The surface this binder covers is a helical stretch at the C-terminal end of a bacterial 4-fold beta flower domain-containing protein, together with nearby loops rich in charged side chains. The binder, a 92-residue miniprotein, meets it with helices 3 and 4. Nothing here is measured; every structure and outcome is a computed prediction.

Target sequence: METTLYDHKGNPVCYLENDGIFYLFDGKQAGYIEENIVYAFTGHHLGWFEEGWIRDHKGRRVFYTSSATGSGPVTPTRHAKPLKASKRGPIKKEIRHRPRVKPVKSSSWSALSGEMFFYQ

Starting binder: MSLDEAFKRLFDLLKKFGIDDNIIDELYRLKKFIQSNDIKEISESDRDEIFRVLAKAMQKVEDKDEDDEESEEAFHAIDKLFEILRSAFERQ

This is the structural model for those sequences.
């Protein structure tokens, strides 16, 4: 089972597999989840995955999924997914940084909505 | 649009917007590094670092602006540069 993540324009950016890894469609591993906490492989805390949304450190929307819920603006129309390339080799997980305190949810979209979110 | 044109537009917008000179200097060094190398020979680690600098630039613009059409042009310029570089790296 997989969950596709869409940016603020409805573009499919990556998918989350049962192994907790976010894969770009070219097969590169972009980041990972530990419970509901989203990390870069550098150990940087990036945000939270809750209620079908990924949100950043200011509570802003980064990605939505088909299961996104909550009282907010309508999610953009989802564009078609590309074919998945073969998964590329694993990336070493560096020591995780301490997660930040979860902020109040914002209705705003993050400027980093998209692949760049994972390069923080 | 060429890579050189994309960088020039981004520098013009960041200066007009008043973004900190430190990130502008980082972007200039990034441009020089890319131009000094065959793009096919830039390592995966260096490509990741290039993208980290772009993400930092995006965050700097976002932190400074809340409600400005000029910040939208800067966001778009950074996105465009990201797209150009991502595409160039994938053509190997």
């Amino acid at each position: 089972m997989e969950t596709t993540l869409y940016d603020h324009k409805g573009n499919p950016v990556c998918y989350l597999e049962n192994d907790g890894i976010f894969y770009l469609f070219d097969g590169k591993q972009a980041g990972y989840i530990e419970e509901n906490i989203v990390y870069a492989f550098t150990g940087h805390h990036l945000g939270w995955f809750e209620e079908g949304w990924i949100r950043d450190h200011k509570g802003r929307r980064v990605f939505y999924t088909s299961s996104a819920t909550g009282s907010g603006p309508v999610t953009p129309t989802r564009h078609a997914k590309p074919l998945k390339a073969s998964k590329r080799g694993p990336i070493k997980k560096e020591i995780r940084h301490r997660p930040r305190v979860k902020p109040v949810k914002s209705s705003s979209w993050s400027a980093l909505s998209g692949e760049m979110f994972f390069y923080q | 649009m060429s890579l050189d044109e994309a960088f020039k537009r981004l520098f013009d917008l960041l200066k007009k917007f008043g973004i900190d000179d430190n990130i502008i200097d980082e972007l200039y060094r990034l441009k020089k590094f890319i131009q000094s190398n065959d793009i096919k020979e830039i390592s995966e680690s260096d490509r990741d670092e290039i993208f980290r600098v772009l993400a930092k630039a995006m965050q700097k613009v976002e932190d400074k602006d809340e409600d400005d059409e000029e910040s939208e042009e800067a966001f778009h310029a950074i996105d465009k540069l990201f797209e150009i570089l991502r595409s160039a790296f994938e053509r190997q």

Each round mutates the incumbent, the best design so far. Residues belong to the binder unless marked as the target's.

How does F51M + I78L stack up against the starting design on predicted binding?

Result: Behind it, so the start remains the incumbent. On helix 3, M51 rests against target Y119 as F51 does. On helix 4, L78 only grazes target M116, which I78 packs against, although A55 now reaches it. Losing either the aromatic ring or the isoleucine's fit could be the cost.

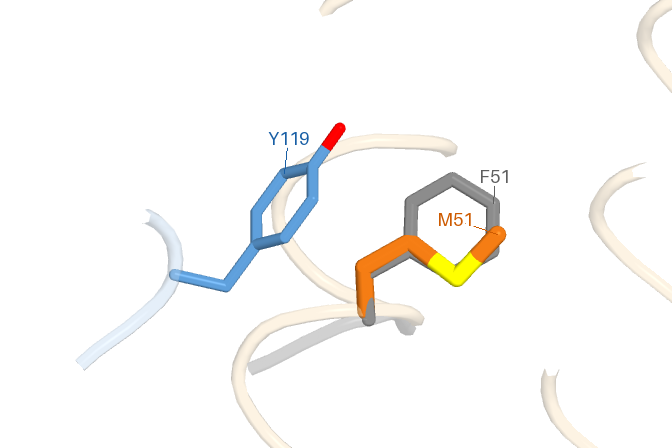
F51M beside target Y119, with the old side chain gray, the new one orange and the target blue. Dashes in these pictures mark polar contacts in a single prediction; the text goes by what most predictions agree on, which may be fewer bonds.

Would you expect E62W + F82I to loosen the binder's hold?

Result: Yes, the predicted hold loosens sharply. Tryptophan still touches target A111 but gives up E62's hydrogen bond to that residue's backbone and its salt bridge to target R60. The smaller I82 keeps target M116 and loses target E115. Both mutations remove contacts, so neither takes the blame alone.

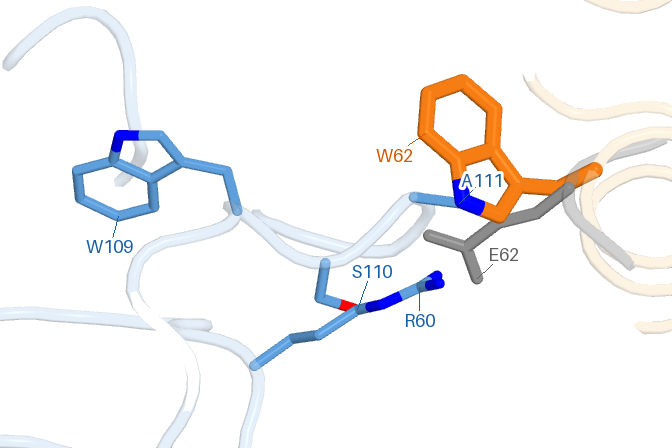
E62W with target R60, W109, S110 and A111.

Can you tell whether D63W + R86K damages the interface?

Result: Binding is predicted to hold, and the incumbent stays. W63 lies against target K58 in place of a salt bridge. R86 bridges both target D26 and E115, while lysine keeps only the latter, which appears to be enough here.

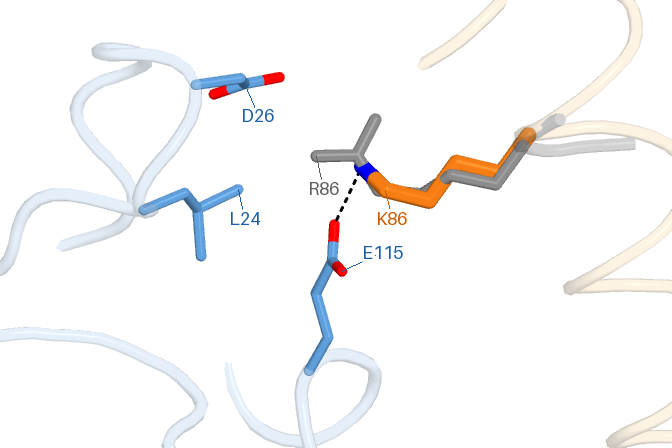
R86K with target L24, D26 and E115.

How does E44A + R86K compare with the incumbent on modelled binding?

Result: Roughly level, so neither mutation is kept. Alanine drops E44's salt bridges to target K28 and R88, and K86 again pairs with target E115 alone. The lost charge pairs seem dispensable in this design, perhaps because water competes for them.

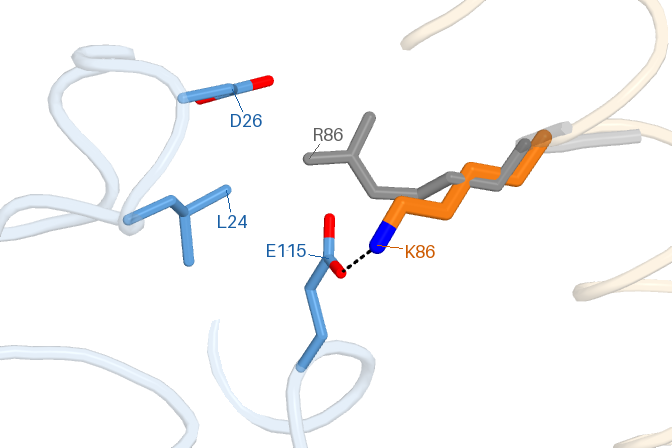
R86K near target L24, D26 and E115.

Should F51I + A55D be expected to weaken the binder's grip?

Result: Yes, the predicted grip is far weaker. F51 and A55 both sit against target Y119 in the incumbent, but the variant cannot be placed reliably, so its contacts are unknown. One plausible cause is the cost of burying aspartate's charge beside an aromatic ring.

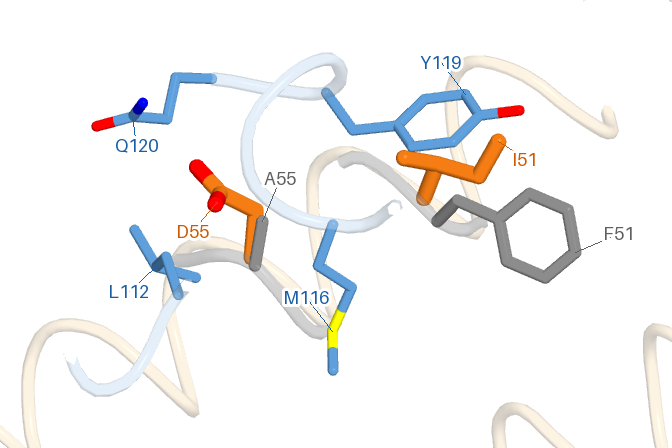
A55D and F51I laid onto the earlier design's pose, with target L112, M116, Y119 and Q120.

Does F51L + A55V harm the interface?

Result: No, binding is predicted to benefit, and this becomes the incumbent. L51 keeps the contact with target Y119. Where A55 touches only that tyrosine, V55 reaches target L112, M116, Y119 and Q120. Filling this largely nonpolar patch probably outweighs the contacts lost between E62 and target A111 and between I78 and target M116, though valine is not tested alone.

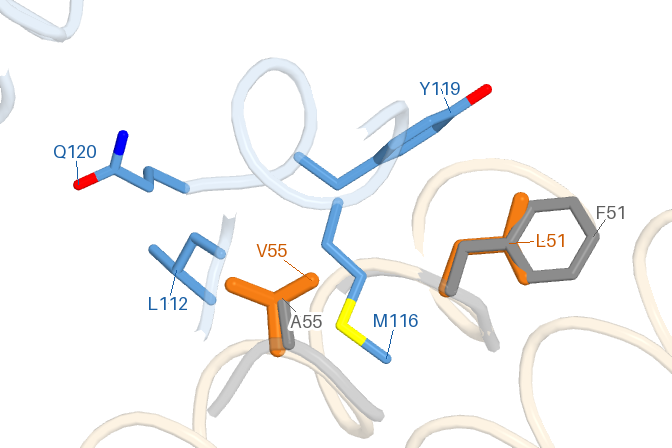
A55V and F51L with target L112, M116, Y119 and Q120.

Where does V55Y + R86Y stand against the incumbent on predicted binding?

Result: Far behind it. No dependable binding arrangement emerges. Tyrosine may be too large for the space valine fills among target L112, M116, Y119 and Q120, and at position 86 it removes the charge that pairs with target D26 and E115.

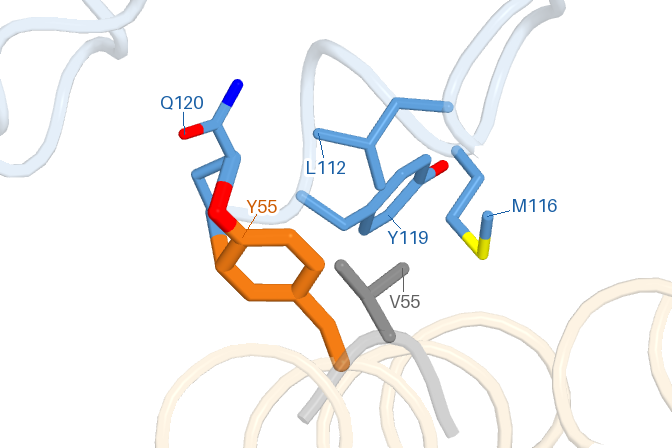
V55Y with target L112, M116, Y119 and Q120.

Would you expect F82L + E90S to slacken the hold on the target?

Result: Yes, the modelled hold slackens greatly. F82 spans target E115, M116 and Y119, whereas leucine reaches only the methionine, and R86 loses its bridge to target D26. Serine removes E90's like-charge approach to that same aspartate, which should be harmless, so suspicion falls mainly on the missing ring.

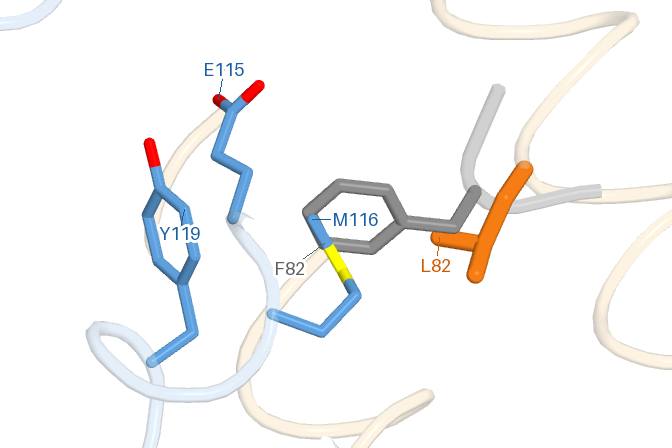
F82L with target E115, M116 and Y119.

Can you say whether V55I + E62K damages the interface?

Result: Yes, predicted binding suffers badly. Position 62 loses its salt bridge to target R60 and now sits near the like-charged target R100. The binder shifts, I55 retains only target M116 and Y119, and D48 and L51 leave that tyrosine. New contacts, including a bridge from E72 to target R60, do not compensate. Charge reversal is a likely cause, though the larger isoleucine may contribute.

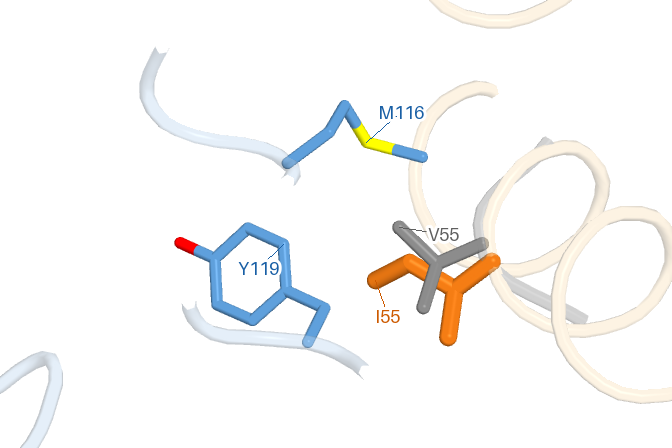
V55I with target M116 and Y119, the old binder laid onto the new pose.

How does D48F + L51Y stack up against the incumbent on computed binding?

Result: Ahead of it, and both mutations are carried forward with V55. F48 trades aspartate's salt bridge to target K28 for packing against target T42, and both new rings touch target Y119. R52 moves from that tyrosine to target Q120, and E62 regains its hydrogen bond to the backbone of target A111. Fuller aromatic packing may explain the gain, which belongs to the pair.

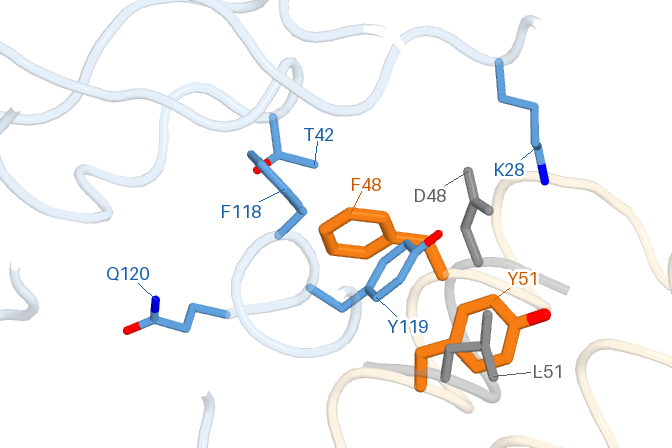
D48F and L51Y with target K28, T42, F118, Y119 and Q120.

Is F11Y + R91N likely to loosen the binder's hold?

Result: No, the predicted hold is about the same, and the incumbent stays. Position 11 on helix 1 and position 91 in a loop make no lasting contact with the target before or after. R52 gains a hydrogen bond to the backbone of target Q120, without evident benefit.

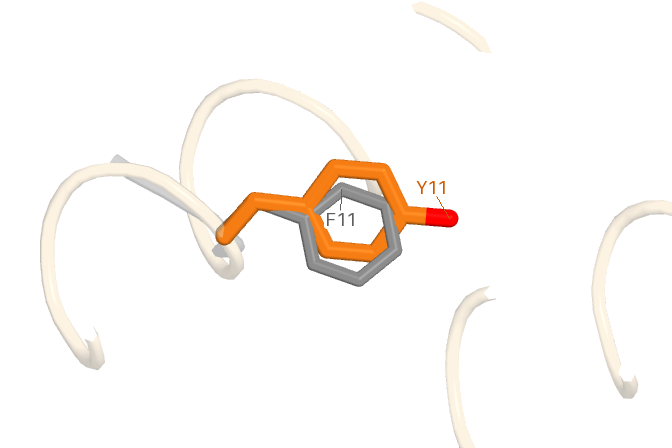
F11Y, with no target residue close enough to be drawn.

Does E44Q + E62R hurt the interface?

Result: Yes, binding is predicted to suffer. Q44 only brushes target K28, the glutamate's salt-bridge partner. R62 finds a hydrogen bond to the backbone of target W109 but puts a positive charge beside target R60, and D63 loses its bridge to target K58. Since E44A is tolerated in an earlier design, repulsion at position 62 is the likelier cause.

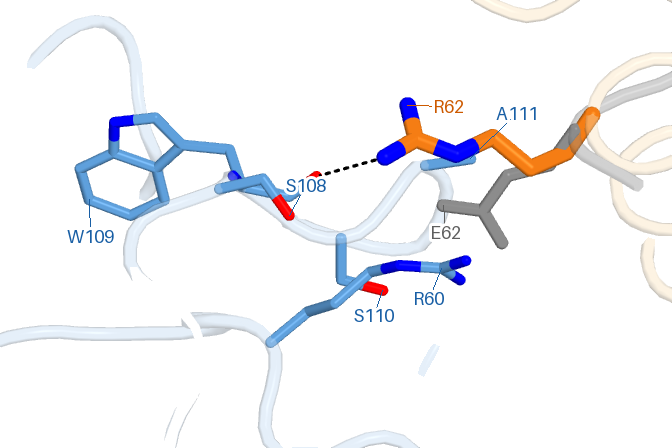
E62R with target R60, S108, W109, S110 and A111.

How does E70K + D79E fare against the incumbent on predicted binding?

Result: Roughly level, and the incumbent stays. On helix 4, position 70 forms no lasting contact with either charge, while position 79 goes from grazing target M116 to grazing target A111. I78 loses its packing against the methionine at no apparent cost.

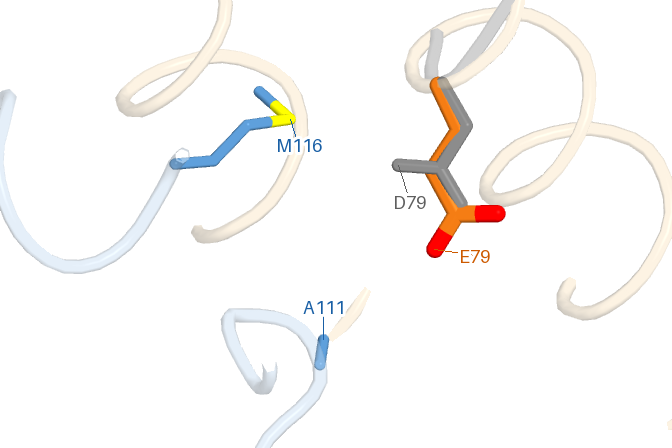
D79E with target A111 and M116.

Would you expect E44H + D63E to weaken the hold on the target?

Result: Yes, the predicted hold weakens. The salt bridges from position 44 to target K28 and from position 63 to target K58 both disappear, as does the packing of R52 against target Q120 and of I78 against target M116. Each bridge is expendable in an earlier round, so the cost may lie in losing both, or in the changed background.

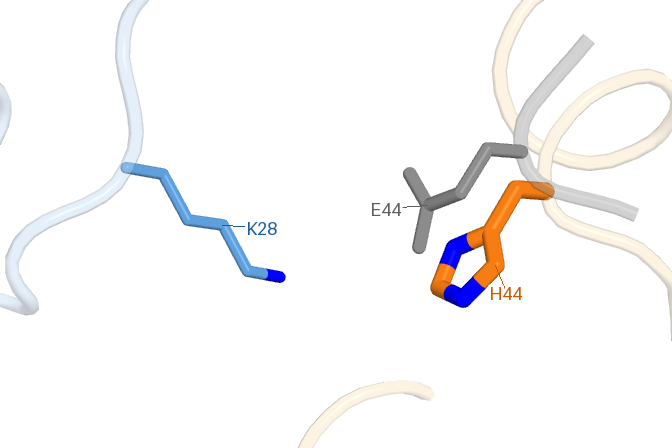
E44H with target K28.

Can you tell whether M58T + E90D harms the interface?

Result: Binding is expected to hold, and neither mutation is kept. On helix 3, the shorter T58 still meets target A111 and L112 but no longer reaches target M116. In the incumbent, E90 bridges target K28 and R88; aspartate keeps only the first and remains near the like-charged target D26. Neither lost contact seems essential.

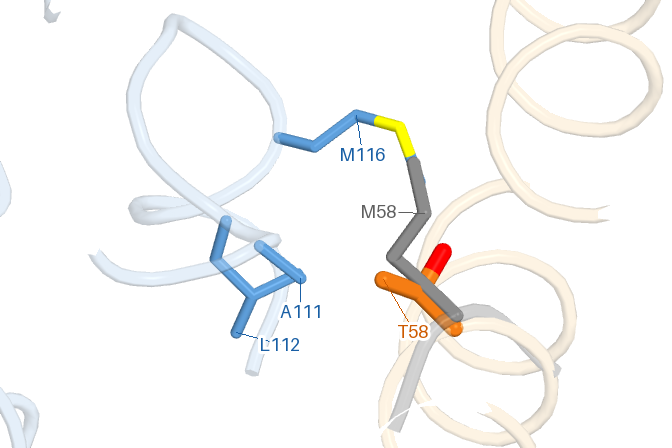
M58T with target A111, L112 and M116.

How does V55M + R86F compare with the incumbent on modelled binding?

Result: Far behind it, with no trustworthy placement on the target. Methionine may be too long for valine's niche among target L112, M116, Y119 and Q120, and phenylalanine cannot replace R86's salt bridges to target D26 and E115. As with V55Y + R86Y, added bulk and lost charge come together and cannot be separated.

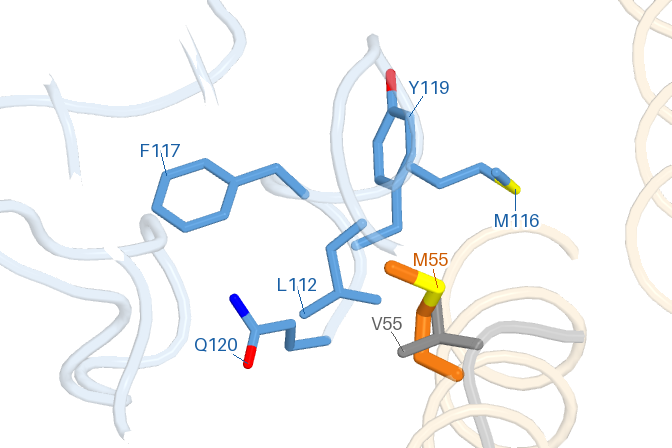
V55M with target L112, M116, F117, Y119 and Q120.

Is Q59F + R86K likely to loosen the binder's grip?

Result: Yes, the computed grip loosens. F59 keeps glutamine's contact with target L112 and adds target Q120, but M58 stops packing against target A111, and E62 against target R60. K86 bridges target E115 and loses target D26. R86K is tolerated in earlier rounds, so the new ring may be unsettling its neighbours, although arginine could matter more in this incumbent.

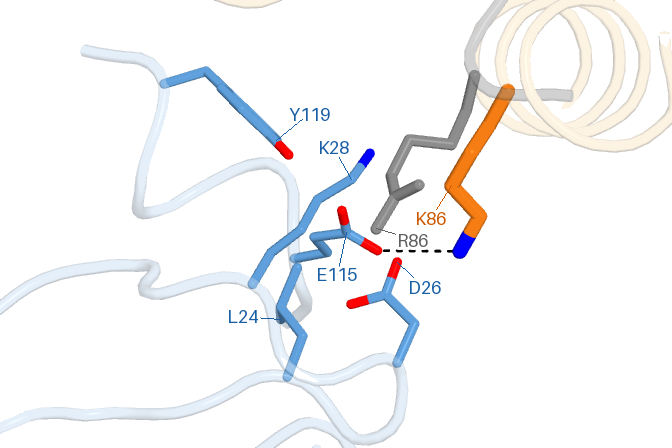
R86K with target L24, D26, K28, E115 and Y119.

Does M58V + R91N damage the interface?

Result: No, binding is predicted to hold, and the incumbent stays. Valine touches target A111, L112 and M116 just as methionine does, suggesting that a compact nonpolar side chain suffices here. Position 91 again has no stable partner on the target.

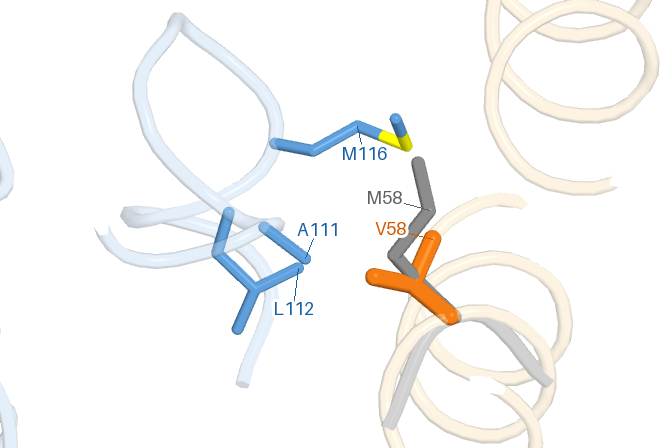
M58V with target A111, L112 and M116.

Where does M58I + E90D stand against the incumbent on predicted binding?

Result: Roughly level, so it is not adopted. Isoleucine also preserves the contacts with target A111, L112 and M116, though I78 slips off that methionine. D90 again keeps the salt bridge to target K28 and gives up the one to target R88.

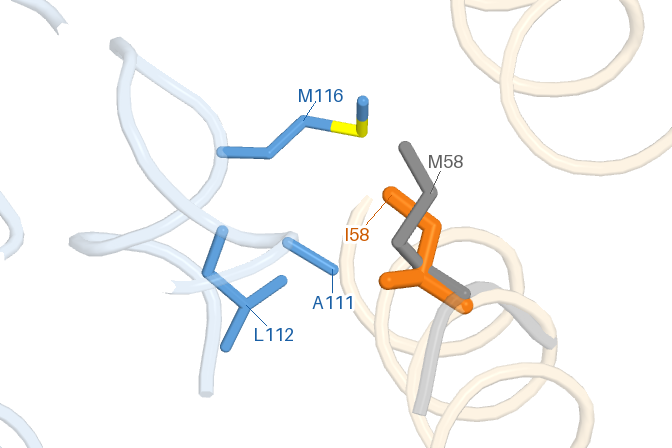
M58I with target A111, L112 and M116.

The best design overall carries D48F + F51Y + A55V, all on helix 3. It is predicted to bind better than the start, and its interface is modelled with confidence.

Final binder: MSLDEAFKRLFDLLKKFGIDDNIIDELYRLKKFIQSNDIKEISESDRFEIYRVLVKAMQKVEDKDEDDEESEEAFHAIDKLFEILRSAFERQ

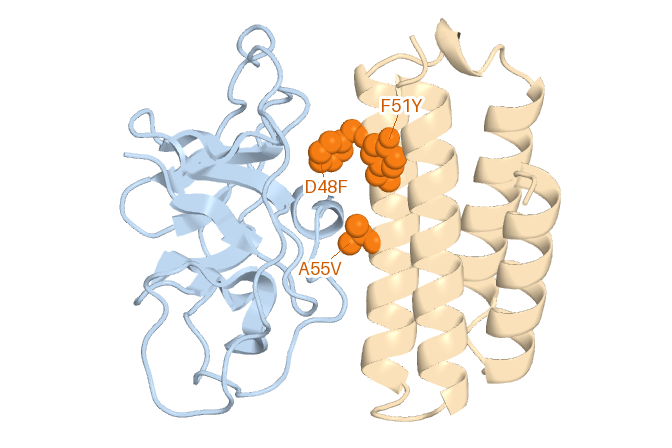
The final complex, with the target pale blue, the binder pale orange and the side chains that differ from the start as orange spheres.

What does this target want from a binder?

The predictions favor close nonpolar packing over target L112, M116 and Y119, bordered by complementary charges. On helix 3, that means aromatic rings at positions 48 and 51, valine at 55, and glutamate at 62 facing target R60. On helix 4, they favor phenylalanine at 82 and a positive side chain at 86 to pair with target E115, with arginine the safer choice. Position 58 accepts methionine, valine, isoleucine or threonine, and the mutations tried at 11, 70, 79 and 91 make little difference.

Because mutations come in pairs, blame on any single one is an inference. With that caution, the predictions argue against a charged or larger side chain at 55, a positive charge or tryptophan at 62, a smaller aliphatic side chain at 82, an aromatic ring at 86, and giving up the salt bridges at 44 and 63 together.